Nanobody edits against a Lachnoanaerobaculum phage tail protein

Target, the phage tail protein: MRDRIYIAELGDTWDSISFKIYEDEFRIELLMNANKDLMHIFVFGGGERVKIPELHEDVSSSLPDWRK

Starting nanobody (the binder), numbered sequentially along its chain: QVQLVESGGGLVQPGGRLRLSCAASGFETFIILMQWYRQSPGTERELVAAILMMSDRKDYGDSVKGRFTISRDNAKTTVYLEMNSLKPEDTATYYCSAFSPAGRYWGRGTQVTVSS

All structures and outcomes here are computed, so every statement about binding is a prediction and not a measurement.

1. The first mutant carries I32L in CDR1 with P101L and R104K in CDR3, and its predicted affinity is higher than the start's. Binder L32 keeps target I28 and M32 but trades W14 for F42, while L101 moves from target M39 to H40. K104 preserves the salt bridge to target E29 and also packs against it. In CDR2, R57 gains target F26, L52 loses I28 and S55 loses its hydrogen bond to D15. The leucines may fit the nonpolar surface better, though no edit is tested alone. This mutant becomes the running best.

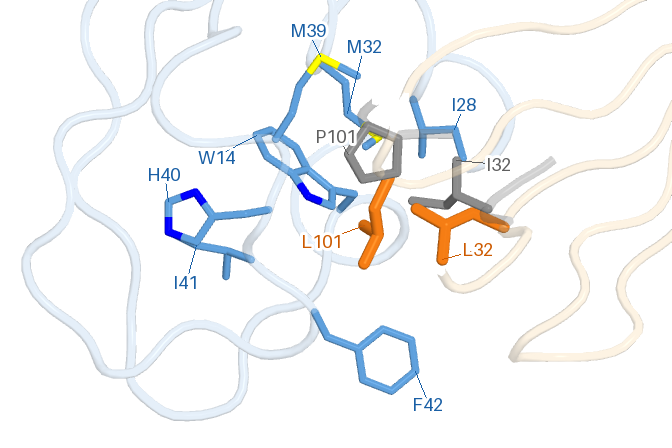
Edits I32L and P101L beside target W14, I28, M32, H40 and F42, with old side chains gray, new ones orange and target residues blue. Each close-up shows one of several predicted models, with close polar atoms joined by dashes; only those that persist from model to model count as bonds in the text.

2. With R57T and D59Y in CDR2, the mutant is expected to be a much weaker binder. In the running best, R57 forms a salt bridge with target E25, and both edited residues rest on target F26. No reliable pose emerges for the mutant. Threonine is short and uncharged, so losing the bridge is a plausible cost, as is crowding by tyrosine.

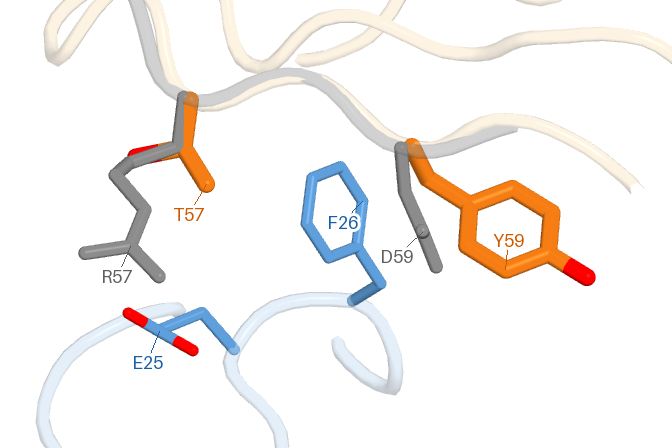
Edits R57T and D59Y, laid onto the earlier design's pose, beside target E25 and F26.

3. F30V, L52Y and F99V, one in each CDR, make predicted affinity far lower. Binder F30 had covered target F42, L52 had lain against E25 and F26, and F99 had spanned E29, M32 and M39. The mutant's placement is uncertain. The valines probably reach less surface than the rings did, and tyrosine may be too large at 52.

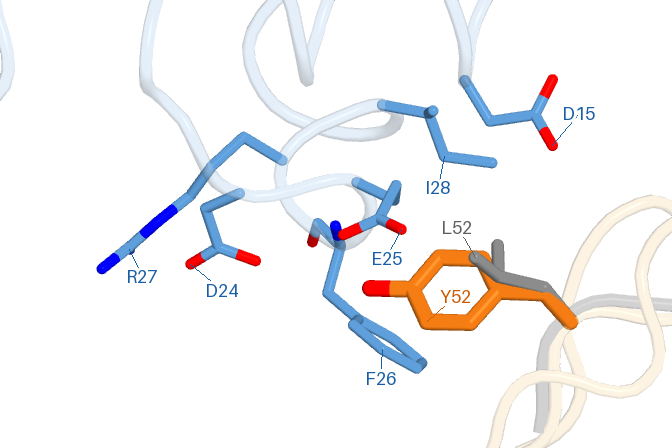
Edit L52Y, laid onto the earlier design's pose, near target D15, E25, F26 and I28.

4. The mutant combining F30Y, R57K and the CDR3 edit A102S is expected to be a stronger binder. Y30 keeps an aromatic ring on target F42. K57 holds the salt bridge to target E25 and the contact with F26, and adds packing along E25, which may reflect a closer fit for the slimmer lysine. S102 only grazes target M39, as alanine did, and binder M54 loses target T13. All three edits pass into the running best.

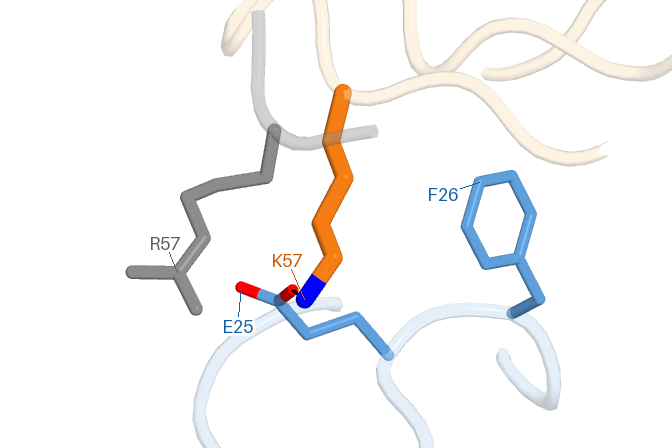
Edit R57K beside target E25 and F26.

5. Predicted affinity is much lower with L32I and F99P. I32 returns to its starting contacts, regaining target W14 and giving up F42. P99 only brushes target E29, where phenylalanine had covered E29, M32 and M39. Binder L101 picks up target M39, apparently too little to compensate. Proline's short reach and rigid backbone are the likelier problem, although the edits are not separated.

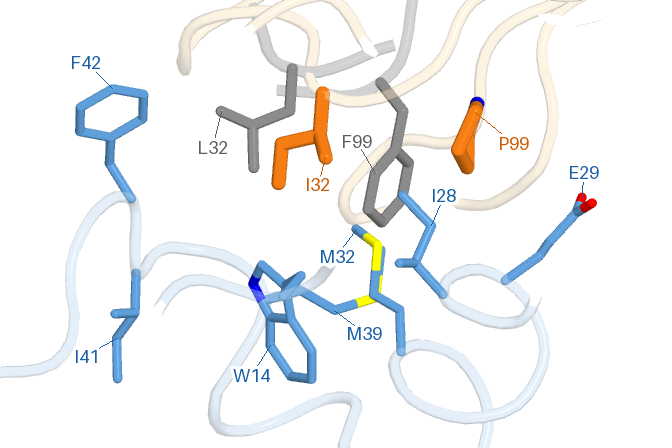
Edits L32I and F99P among target W14, I28, E29, M32, M39 and F42.

6. L33V in CDR1, with S100Y and L101A in CDR3, gives what is expected to be a far weaker binder. L33 had packed against target F26 and I28, whereas S100 and L101 had made only glancing contact around target M32 and M39. The mutant has no dependable pose. Shortening L33 could leave a nonpolar gap, and tyrosine may not fit in serine's place.

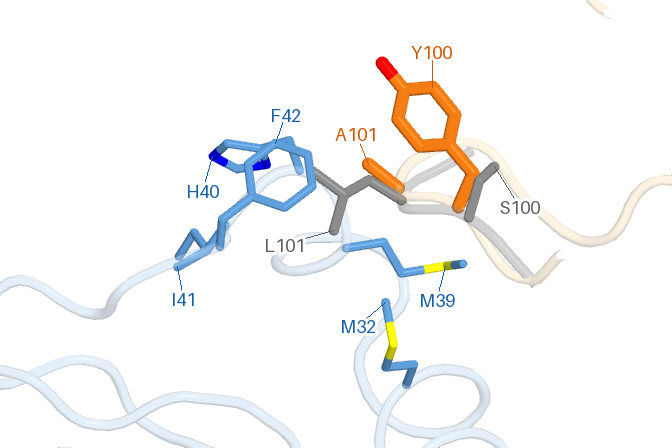
Edits S100Y and L101A near target M32, M39, H40, I41 and F42.

7. For Y30G, K57R and the neighboring CDR2 edit K58T, predicted affinity is lower by a wide margin. G30 scarcely meets target F42, and binder F99 loses target M39. R57 reproduces lysine's contacts with target E25 and F26, and position 58 stays at the edge of F26. Since arginine served at 57 in earlier designs, removing the ring at 30 looks like the main cost.

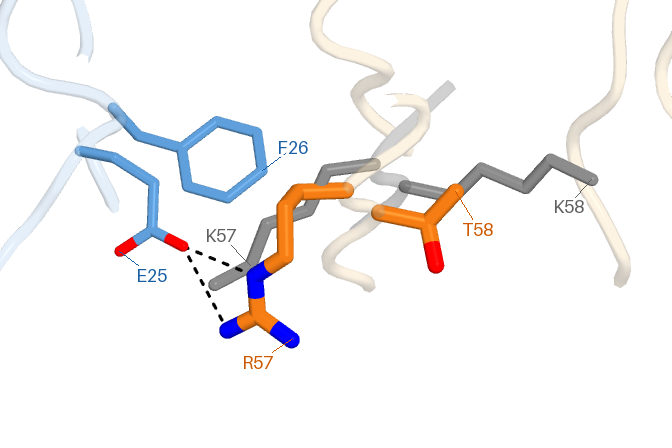
Edits K57R and K58T beside target E25 and F26.

8. A mutant with L52W, D59T and F99Y is expected to be a much weaker binder. These edits replace the residues lying on target E25 and F26 (52), F26 and W66 (59), and E29, M32 and M39 (99). It cannot be placed with confidence, so new contacts are unknown. Tryptophan may overfill leucine's space, and the added hydroxyl at 99 may lack a partner.

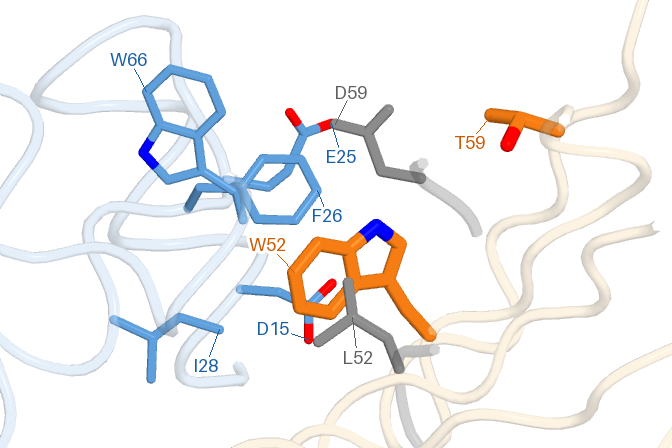
Edits L52W and D59T near target D15, E25, F26, I28 and W66.

9. L52P and S55N, both in CDR2, leave predicted affinity far lower, with no convincing pose. S55 had been only marginally in contact with target D15, while L52 had packed on target E25 and F26. Proline could both remove that packing and distort the loop.

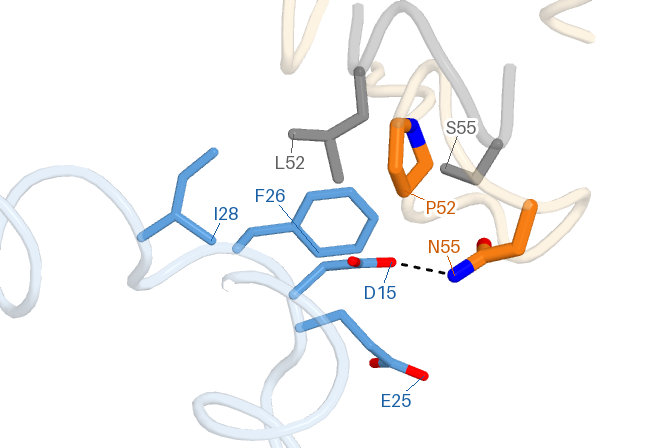
Edits L52P and S55N near target D15, E25, F26 and I28.

10. Predicted affinity is again much lower for the mutant with L52I, D59E and S102E. I52 keeps target E25 and F26 and adds D15. E59 stays on target F26 but loses W66, and its longer side chain brings negative charge close to target D24. E102 finds no stable partner, and binder F99 loses target M39. Repulsion from D24 is a reasonable suspect.

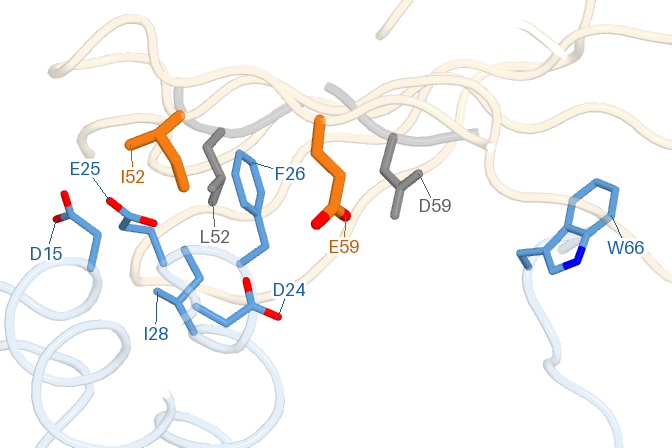
Edits L52I and D59E near target D15, D24, E25, F26 and W66.

11. The pair L32G and S55T is expected to make a far weaker binder, and its pose is unresolved. Glycine removes the side chain that sat among target I28, M32 and F42, probably leaving a cavity in this hydrophobic patch. That seems more important than altering S55, which hardly reached target D15.

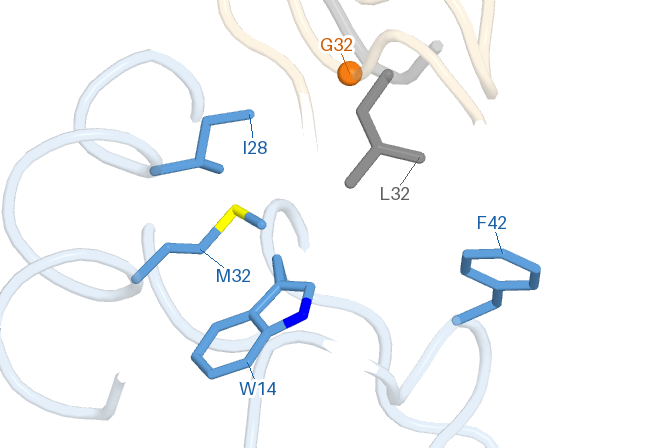
Edit L32G among target W14, I28, M32 and F42.

12. With L32F, L33M and L52G, predicted affinity is sharply lower. The three leucines had together covered target E25, F26, I28, M32 and F42, and no trustworthy pose remains. Phenylalanine and methionine are still hydrophobic, so their shapes may fit poorly, or stripping the side chain from 52 may account for the drop.

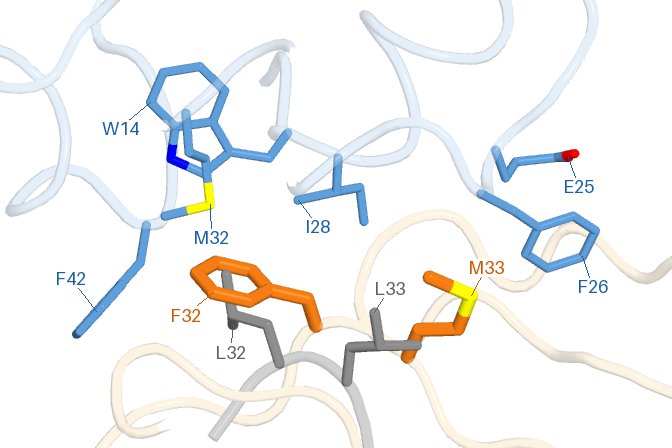
Edits L32F and L33M near target W14, F26, I28, M32 and F42.

13. With M54L in CDR2 and F99L in CDR3, predicted affinity is higher. L54 keeps target F42 and restores contact with T13. L99 keeps target E29 and M32 and exchanges M39 for I28, while binder L32 adds target W14. The smaller side chain at 99 may let the binder settle against the helical patch of W14, I28 and M32, though either edit could be responsible. Both join the running best.

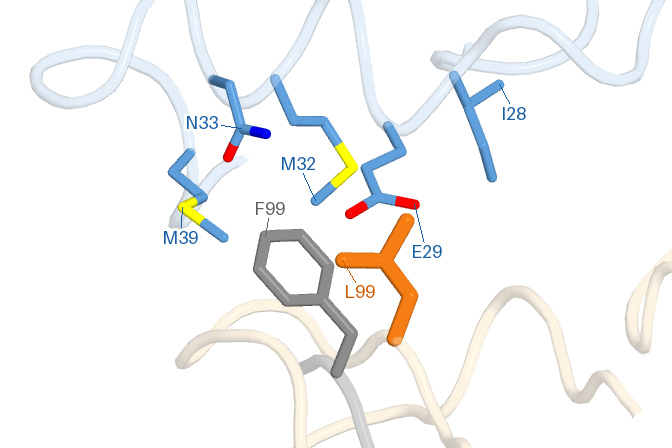
Edit F99L beside target I28, E29, M32 and M39.

14. Y30T, L52I and S100P produce what is expected to be a much weaker binder. T30 still touches target F42, I52 again adds D15 to E25 and F26, and P100 skims M32 but no longer M39. Binder L54 loses target T13. These modest shifts do not explain so large a drop. The missing ring at 30, isoleucine's branching near the backbone or a stiffened CDR3 could each contribute.

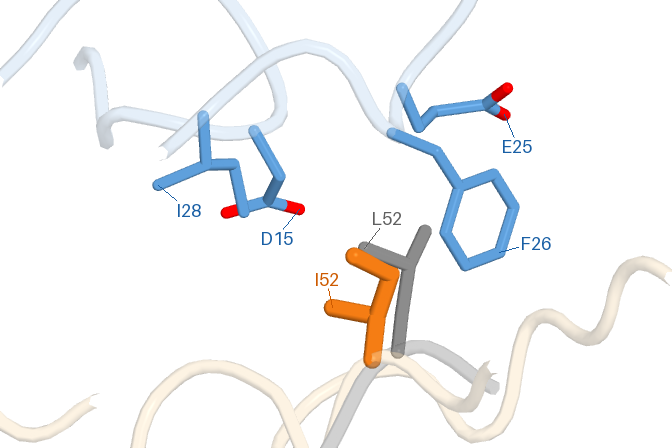
Edit L52I beside target D15, E25, F26 and I28.

15. Predicted affinity is lower with Y30F, L54G and K57S. F30 still covers target F42, but G54 gives up T13 and F42. S57 stays on target F26 and replaces the salt bridge to E25 with a hydrogen bond. Binder L52 gains target D15, while L32 loses W14 and L101 loses I41. The retained ring and polar link may be why the loss is not larger.

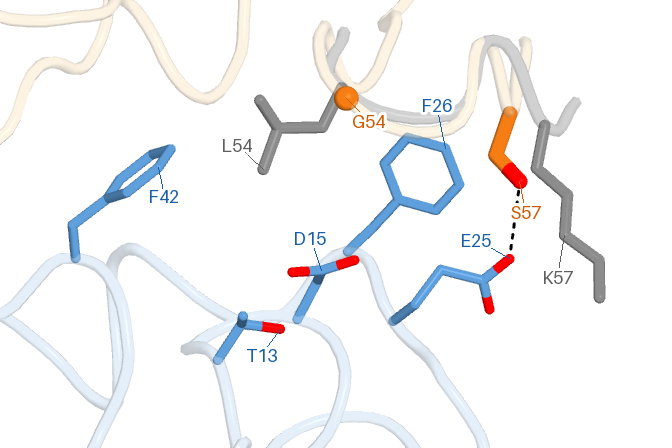
Edits L54G and K57S near target T13, E25, F26 and F42.

16. The mutant with L32Y and D59E is expected to be a far weaker binder. Y32 keeps target W14 and F42 and hydrogen bonds to the F42 backbone, but it abandons I28 and M32. E59 remains on target F26 and once more approaches the like charge of D24. The new hydrogen bond apparently cannot offset the lost packing and likely repulsion.

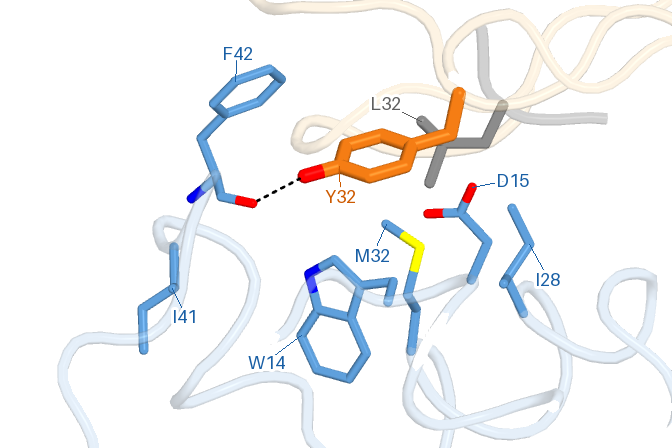
Edit L32Y among target W14, I28, M32 and F42.

17. L33R, L99Q and L101K make predicted affinity much lower, and the mutant finds no credible pose. L33 had rested on target F26 and I28, L99 on I28, E29 and M32, and L101 on H40, I41 and F42. Burying charged or polar groups against these largely nonpolar surfaces probably costs hydration with little in return.

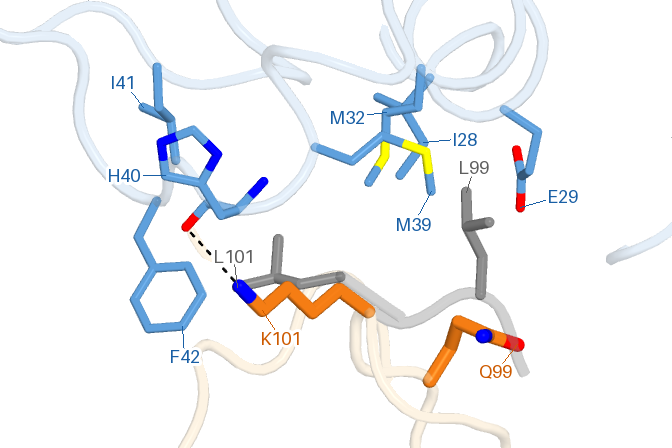
Edits L99Q and L101K near target I28, E29, M32, H40, I41 and F42.

18. Q35T in CDR1 with L99F is expected to give a weaker binder. T35 loses glutamine's faint contact with target E29. F99 keeps target E29 and M32 but swaps I28 back for M39. This agrees with a preference for leucine at 99, although Q35T may share the cost.

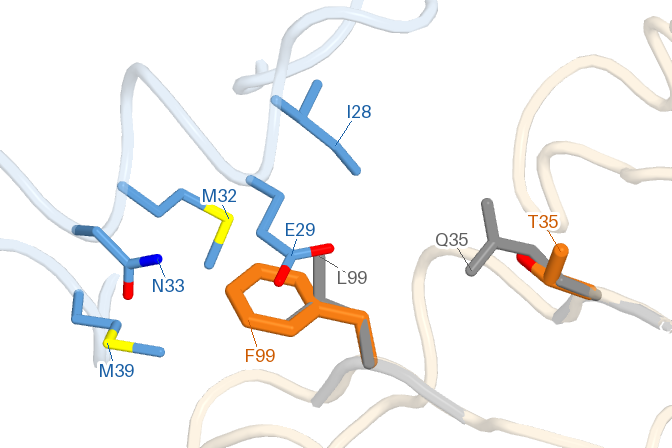
Edits Q35T and L99F near target I28, E29, M32 and M39, with the old binder laid onto the new pose.

The best design overall is mutant 13, which carries F30Y, I32L, M54L, R57K, F99L, P101L, A102S and R104K. Its predicted affinity is far higher than the start's, and its interface is modelled with confidence.

Final sequence: QVQLVESGGGLVQPGGRLRLSCAASGFETYILLMQWYRQSPGTERELVAAILMLSDKKDYGDSVKGRFTISRDNAKTTVYLEMNSLKPEDTATYYCSALSLSGKYWGRGTQVTVSS

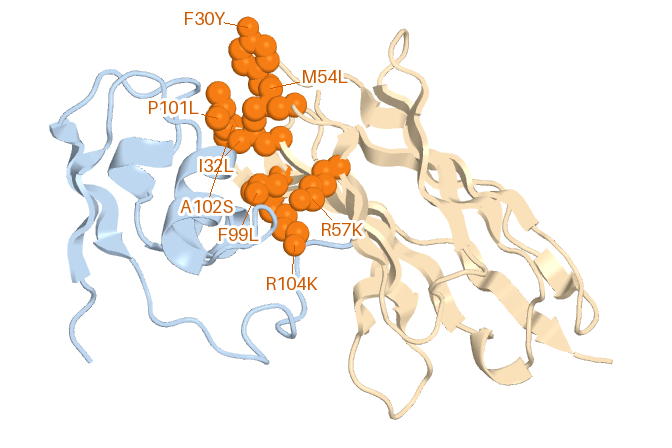
The whole final complex, with the target pale blue, the binder pale orange and side chains that differ from the start as orange spheres.

Against this target, the predictions favor medium-sized hydrophobic side chains flanked by positive charges, although each preference is inferred from edits made in groups. Binder L32, L33 and L99 cover the helical patch of target W14, I28 and M32. Target F26 is surrounded by binder L33, A50, L52, K57 and D59, while target F42 meets binder Y30, L32, L54 and L101. Framework residue W106 adds contact with target P64. Position 30 appears to want an aromatic ring, and 57 and 104 suit basic residues, lysine in the best design, that pair with target E25 and E29.

The predictions disfavor glycine at the packing positions 30, 32, 52 and 54, aromatic rings at 32 and 52, proline at 52 and 99, and polar or charged replacements for L33, L99 and L101. Every mutant that replaces L33, L52 or D59 has far lower predicted affinity. These three are best kept, and glutamate at 59 is a particular risk because it reaches toward target D24.